Biochemist: Which surface does the binder cover? The target is a bacterial metal-binding protein, and the binder is a nanobody.

Target sequence: MHTCSHAVVGCMDFRIQKTVENLLEHLNIHQGTYDRVTCAGGAANVDQLKTHLGLSKKLHDSHTAVLSVHEDCGAGAKKEDLLKAAETARSLGFDPKLFYIKLDGTWEEVKAD

Starting nanobody: QVQLVESGGGLVQAGGSLRLSCAASGYTSSLQIMGWFRQAPGKEREGVAAMNIYNGYTLYADSVKGRFTISRDKGKNTVYLQMDSLKPEDTATYYCAAGLGGPSRWDFDHWGQGTQVTVSS

In silico complex, binder last:
């Protein structure tokens, strides 16, 4: 049996990967404790989100989802899409943590409730 | 743990140019943002320019846009501030700053000792 506590879902955009890594370190989420999913649009990509959170729960018993989208997203993702992403994550048994990633290296936590 | 060393300050006449550099050393693997602040006597420290050293995104204070340019050496944790069309009001101690990024813009974790820039009229 192999498990992890978190699933991290964000956009594939090369401009934000360092910021996401620094966010995870800020949250004390270390390598070896999370599944990592990147796709166009990140957490706003509902089909990819459902598929991979479902697998992360089924295969690894993860419970917390760190979900992000970023500014200037070529796939059209917006900060507001995180609210729907949170609903999706909850329906799959996850506690969602939502972040809007900016190109200057900062992030904004988005509250779903 | 992170050391920032500024250089390139000095005395220059109004309308002139100066190039500052800042080298980061020590535990630098997590650094994402480097930038420049300045402080004139009796005034609050203000942000001048900053760069996300991973993606190249730049920020400038309105007072220096079009006159100052931040840049970096590719593959190094060194940034430069090219200051053109200098004015006496640009006179200040200039500080290099660096950080990881975070919830707030212009929130930097490490600071250099400063280098003096004096612009004579």
């Amino acid at each position: 049996m192999h498990t992890c506590s978190h699933a991290v879902v964000g956009c594939m955009d090369f401009r934000i990967q360092k910021t996401v890594e620094n966010l995870l370190e800020h949250l004390n989420i270390h390598q070896g404790t999370y599944d990592r999913v990147t796709c166009a649009g990140g957490a706003a990509n509902v089909d990819q989100l459902k598929t991979h959170l479902g697998l992360s729960k089924k295969l690894h018993d993860s419970h917390t989802a760190v979900l992000s989208v970023h500014e200037d997203c070529g796939a059209g993702a917006k900060k507001e899409d995180l609210l729907k992403a949170a609903e999706t994550a909850r329906s799959l048994g996850f506690d969602p943590k939502l972040f809007y990633i900016k190109l200057d290296g900062t992030w904004e936590e988005v509250k779903a409730d | 743990q992170v050391q920032l060393v500024e250089s390139g300050g000095g005395l220059v006449q109004a309308g002139g140019s100066l190039r500052l550099s800042c080298a980061a050393s020590g535990y630098t693997s997590s650094l994402q943002i480097m930038g420049w602040f300045r402080q004139a006597p009796g005034k609050e420290r203000e942000g001048v320019a900053a760069m996300n050293i991973y993606n190249g995104y730049t920020l400038y204070a309105d007072s220096v846009k079009g006159r100052f340019t931040i840049s970096r050496d590719k593959g190094k944790n060194t940034v430069y501030l090219q200051m053109d069309s200098l004015k006496p009001e640009d006179t200040a101690t200039y500080y290099c700053a660096a950080g990881l990024g975070g919830p707030s813009r212009w929130d930097f974790d490490h600071w250099g000792q400063g280098t003096q820039v004096t612009v004579s009229s």

Structural biologist: It covers helical residues Lys18, Thr19 and Asn22, loop residues Arg15, Leu103 and Asp104, and a strand from Gly105 to Trp107. Numbering is sequential along each chain, without antibody conventions. All structures and binding outcomes here are computational predictions, not laboratory measurements. Each round is compared with the reference, the best design so far.

Biochemist: What happens with L31I and I33F in CDR1, plus R105M in CDR3?

Structural biologist: The trio scores below the reference. Binder Ile31 has no stable contact, and Phe33 packs against target Gly105 and Thr106. Methionine still meets target Asp104 but cannot form arginine's salt bridge, and CDR1 loses contacts with target Lys18. Either loss could matter, but the replacements cannot be judged separately.

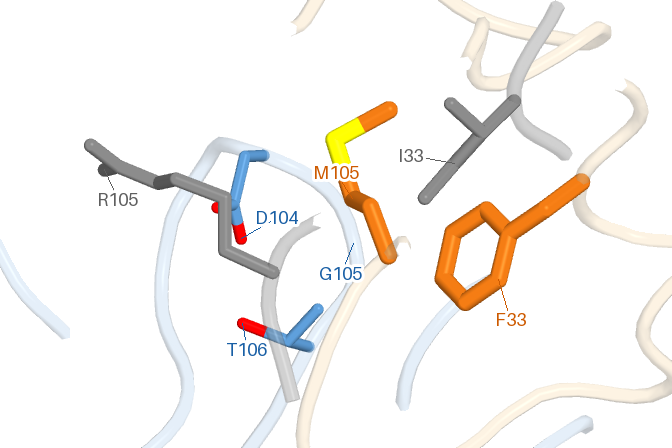
I33F and R105M near target Asp104, Gly105 and Thr106, with old side chains gray, new ones orange and target residues blue. These views use one predicted model apiece and draw its polar contacts as dashes; some don't hold up in repeat predictions, and the text doesn't count them.

Biochemist: And I33L, G102K and R105Q together?

Structural biologist: They score far below the reference, with no reliable placement on the target. Binder Gly102 normally hydrogen-bonds to the backbone of target Gly105 and Trp107, and Arg105 supplies the salt bridge. Both interactions may suffer, though no single cause is isolated.

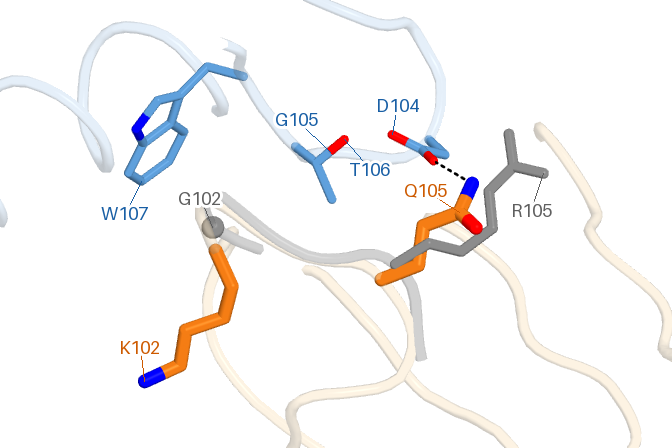
G102K and R105Q beside target Asp104 through Trp107.

Biochemist: What about G101A, in CDR3?

Structural biologist: It comes out about level and is not kept. Alanine rests against target Gly105, which glycine only grazes. The binder shifts, gaining a backbone hydrogen bond to target Trp107 but losing one to Lys18, among other exchanges that may cancel out.

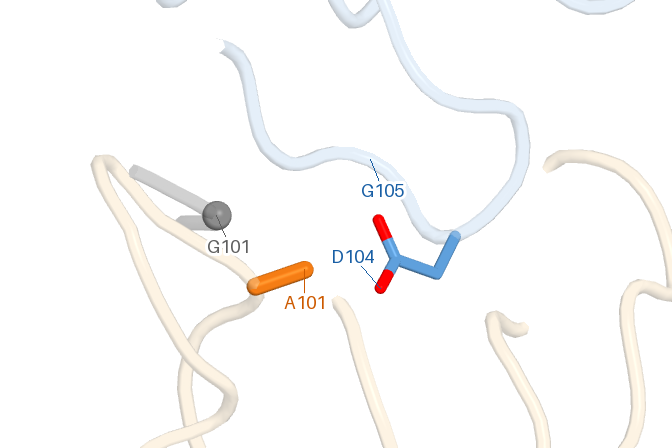
G101A near target Asp104 and Gly105.

Biochemist: How does Q32R fare in CDR1?

Structural biologist: It scores far below the reference. Binder Gln32 lies against target Lys18 and Thr19, hydrogen-bonding to the threonine; with arginine, the binding geometry is uncertain. A long, positive side chain probably sits badly beside that lysine.

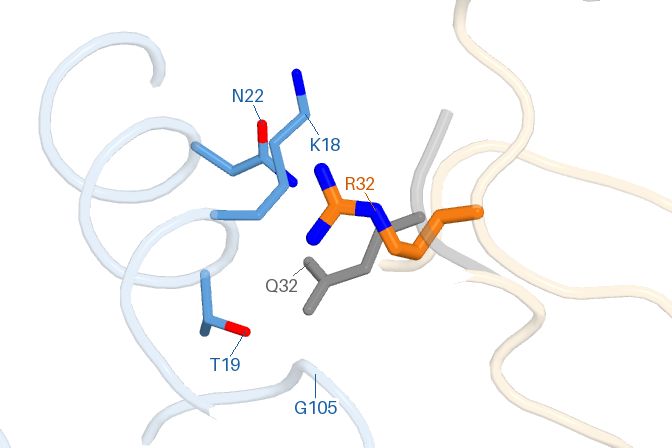
Q32R with target Lys18, Thr19, Asn22 and Gly105.

Biochemist: What does L59I do in CDR2?

Structural biologist: It scores above the reference and takes its place. Leucine packs against target Asp104, whereas isoleucine, which branches nearer the backbone, hardly reaches it. The contacts do not explain the gain.

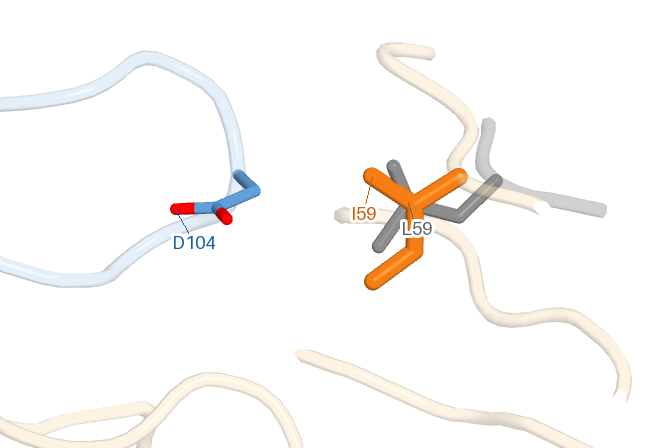
L59I beside target Asp104.

Biochemist: With that carried forward, what about N52L, also in CDR2?

Structural biologist: That scores below the new reference. Leucine still touches target Asp104 but cannot reproduce asparagine's hydrogen bond to the backbone of target Leu103. The binder shifts and its contacts with the helix rearrange, suggesting that this bond helps position it.

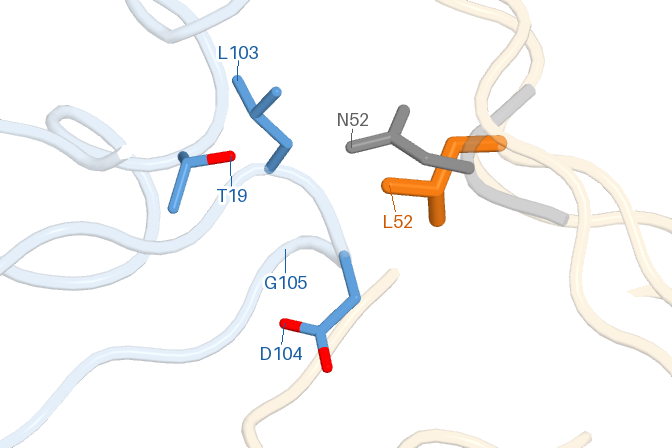
N52L near target Leu103, Asp104 and Gly105.

Biochemist: And Y57W, in the same loop?

Structural biologist: The variant scores far below the reference. Tyrosine lies against target Leu103 and Asp104, but tryptophan yields no dependable arrangement. Its double ring may be too bulky here.

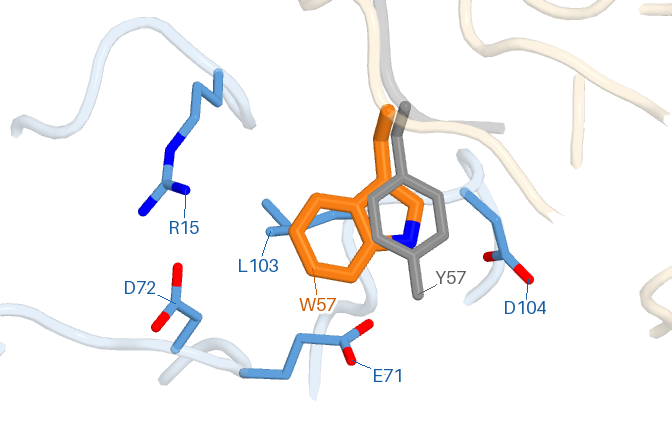
Y57W among target Arg15, Glu71, Leu103 and Asp104.

Biochemist: What comes of Q32E?

Structural biologist: Roughly a tie, so the reference stays. Glutamate, shaped much like glutamine, keeps the packing against target Lys18 and Thr19 and the hydrogen bond to Thr19, and adds one to Asn22. The extra bond and negative charge bring no evident benefit.

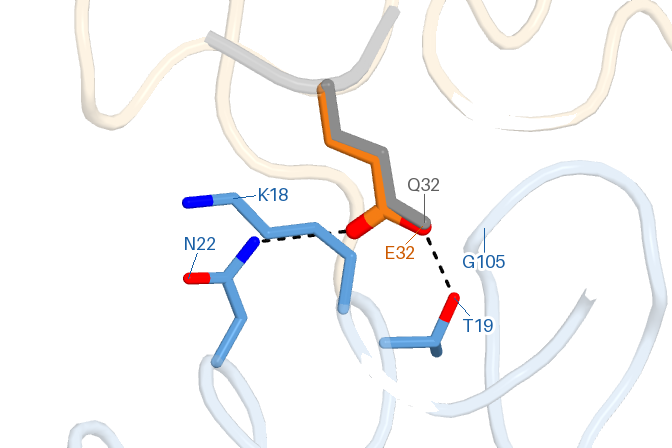
Q32E beside target Lys18, Thr19 and Asn22.

Biochemist: How about P103L in CDR3?

Structural biologist: It scores far below the reference. Binder Pro103 rests against target Trp107, while the leucine variant cannot be placed with confidence. Leucine is also hydrophobic, so what goes missing may be proline's compact ring and its restraint on the loop.

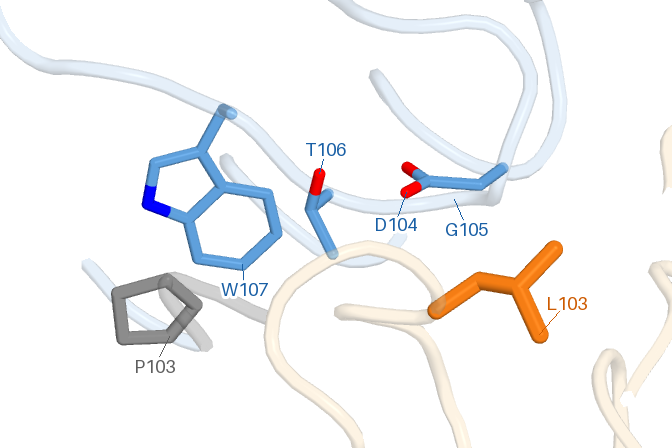
P103L, laid onto the reference's pose, near target Thr106 and Trp107.

Biochemist: Where does Y57F land?

Structural biologist: About even with the reference, which is retained. Phenylalanine covers target Leu103 and Asp104 as tyrosine does, so the hydroxyl appears dispensable.

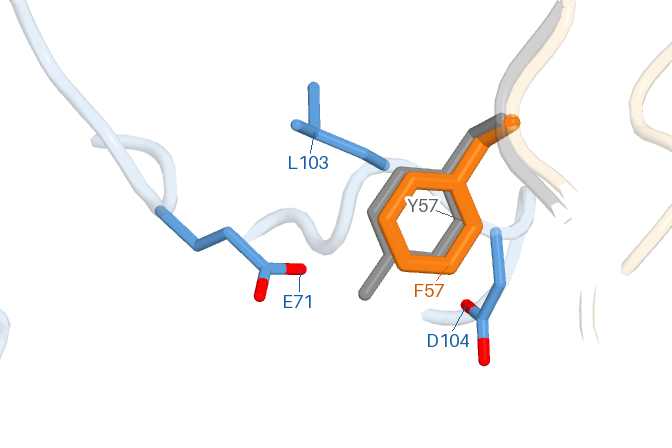
Y57F with target Glu71, Leu103 and Asp104.

Biochemist: And Q32G?

Structural biologist: Glycine scores below the reference. The packing against target Lys18 and Thr19 and the hydrogen bond disappear, leaving a faint contact with Asn22. This position seems to need a side chain against the helix.

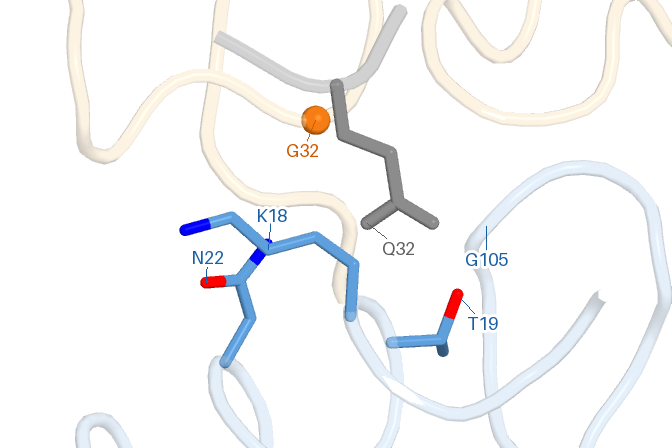
Q32G opposite target Lys18, Thr19 and Asn22.

Biochemist: What if Q32T, N52S and P103W are combined?

Structural biologist: Together they score far below the reference and give no trustworthy complex. They alter the residues contacting target Lys18 and Thr19, Leu103 and Asp104, and Trp107 all at once, so none can be singled out.

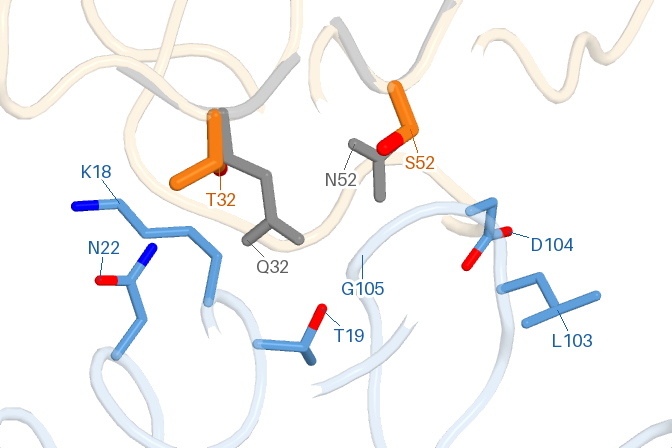
Q32T and N52S, laid onto the reference's pose, near target Lys18, Thr19, Leu103 and Asp104.

Biochemist: What is the result of G101D?

Structural biologist: It scores far below the reference, and its position on the target is unresolved. Glycine only brushes target Gly105. Since alanine is tolerated, aspartate's greater size or charge is the likely difficulty.

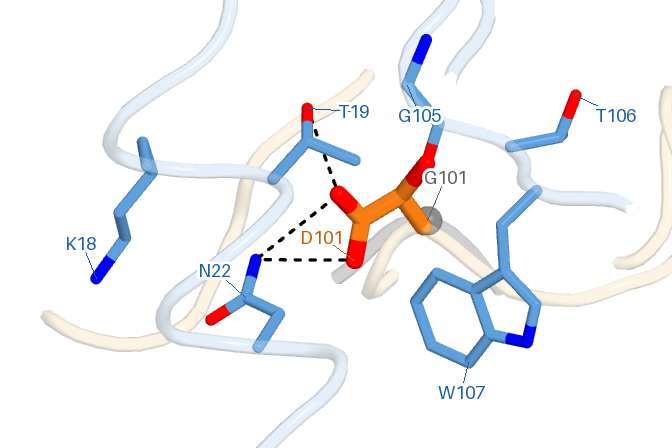
G101D between target Thr19 and Asn22 and the Gly105 to Trp107 strand.

Biochemist: And Y57W alongside G102D and P103D?

Structural biologist: This set also scores far below the reference, without a credible binding mode. The original residues contact target Leu103, Asp104, Gly105 and Trp107. Y57W alone already does this badly, so we learn little about the aspartates.

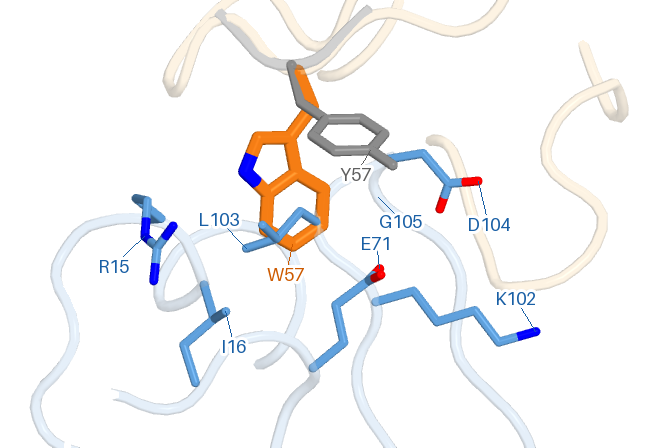
Y57W, laid onto the reference's pose, near target Arg15, Glu71, Leu103 and Asp104.

Biochemist: What about G102L by itself?

Structural biologist: It too scores far below the reference, with no convincing fit. Binder Gly102 pairs its backbone with target Gly105 and Trp107. A bulky side chain may obstruct that approach or disfavor a bend that glycine adopts easily.

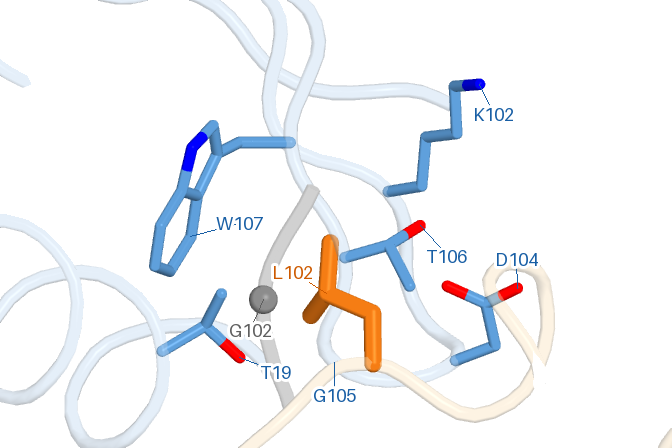
G102L, laid onto the reference's pose, beside target Gly105, Thr106 and Trp107.

Biochemist: How does Y57S compare?

Structural biologist: Serine scores below the reference. It still touches target Leu103 but loses Asp104. Taken with the phenylalanine and tryptophan results, this suggests that a single aromatic ring fits the space.

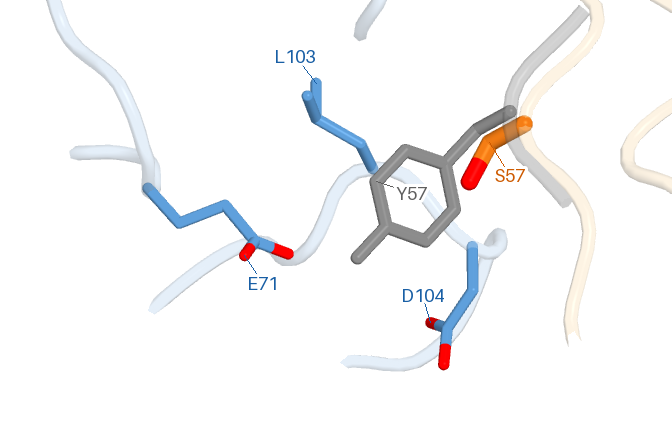
Y57S near target Glu71, Leu103 and Asp104.

Biochemist: And Q32L?

Structural biologist: It scores far above the reference and becomes the new one. Leucine gives up the hydrogen bond to target Thr19 but packs against Lys18, Thr19 and now Gly105. Binder Ser30 also gains a backbone hydrogen bond to target Asn22. Lysine's stem and threonine's methyl offer nonpolar surface, which leucine probably covers better than glutamine or glutamate, while glycine leaves it bare and arginine brings an unsuitable charge.

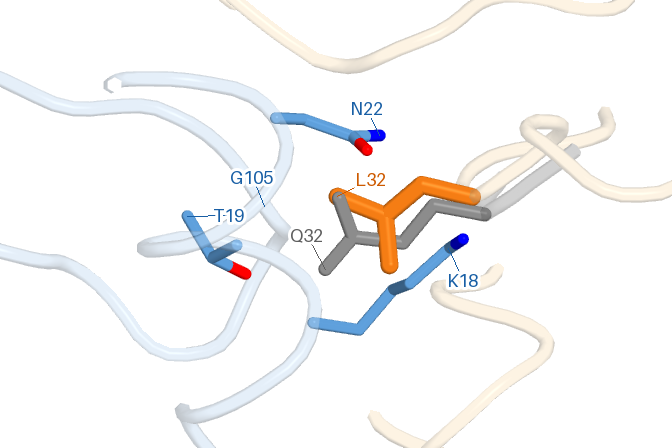
Q32L with target Lys18, Thr19, Asn22 and Gly105.

Biochemist: On top of that, what do L31I, Y54W and S104N do, one in each CDR?

Structural biologist: The combination scores above the reference and is kept. Binder Trp54 packs against target Lys18, as tyrosine does. Binder Ile31 and Asn104, like their predecessors, only skim target Lys18 and Thr106, respectively. Binder Gly102 loses its bond to target Gly105, and Pro103 its packing against target Trp107. These contacts do not account for the gain, and no one replacement can take the credit.

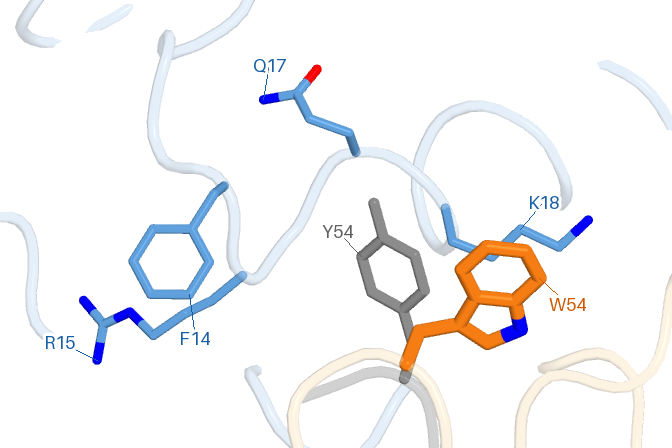
Y54W near target Phe14, Arg15, Gln17 and Lys18.

Biochemist: Which design is best overall?

Structural biologist: That one, carrying L31I, Q32L, Y54W, L59I and S104N. It scores far above the starting nanobody, and its interface is predicted with confidence.

Final nanobody: QVQLVESGGGLVQAGGSLRLSCAASGYTSSILIMGWFRQAPGKEREGVAAMNIWNGYTIYADSVKGRFTISRDKGKNTVYLQMDSLKPEDTATYYCAAGLGGPNRWDFDHWGQGTQVTVSS

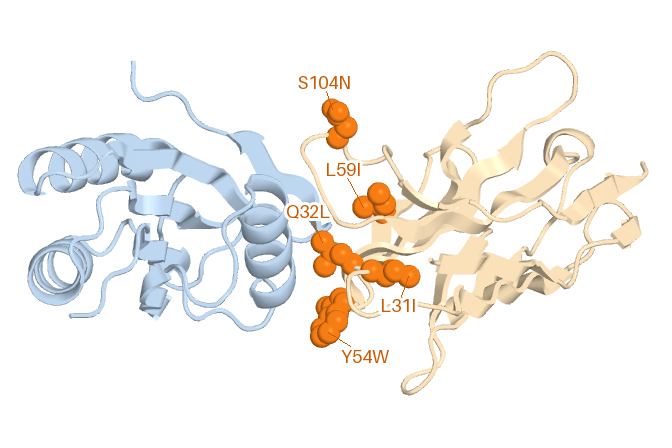
The final complex, with the target pale blue, the binder pale orange and side chains that differ from the start as orange spheres.

Biochemist: So what does this target want from a binder?

Structural biologist: At the target's helix, the predictions favor a medium-sized nonpolar side chain, binder Leu32, covering Lys18 and Thr19 and reaching Gly105. An aromatic ring at binder position 54 also lies against that lysine, while binder Ser29, Ser30 and Leu100 make backbone hydrogen bonds with the helix.

At the target's loops, they favor binder Asn52 for its hydrogen bond to the Leu103 backbone, and tyrosine or phenylalanine at position 57. Isoleucine is preferred to leucine at 59, for unclear reasons. The best design also retains binder Asn55, bonded to the backbone of target Arg15 and Leu103, and binder Arg105, salt-bridged to target Asp104, although neither is tested alone.

Along the target's strand, they favor a compact CDR3: glycine or alanine at binder position 101, glycine at 102 for backbone pairing with target Trp107, and proline at 103. They argue against arginine or glycine at 32, leucine at 52, tryptophan or serine at 57, aspartate at 101, and leucine at 102 or 103.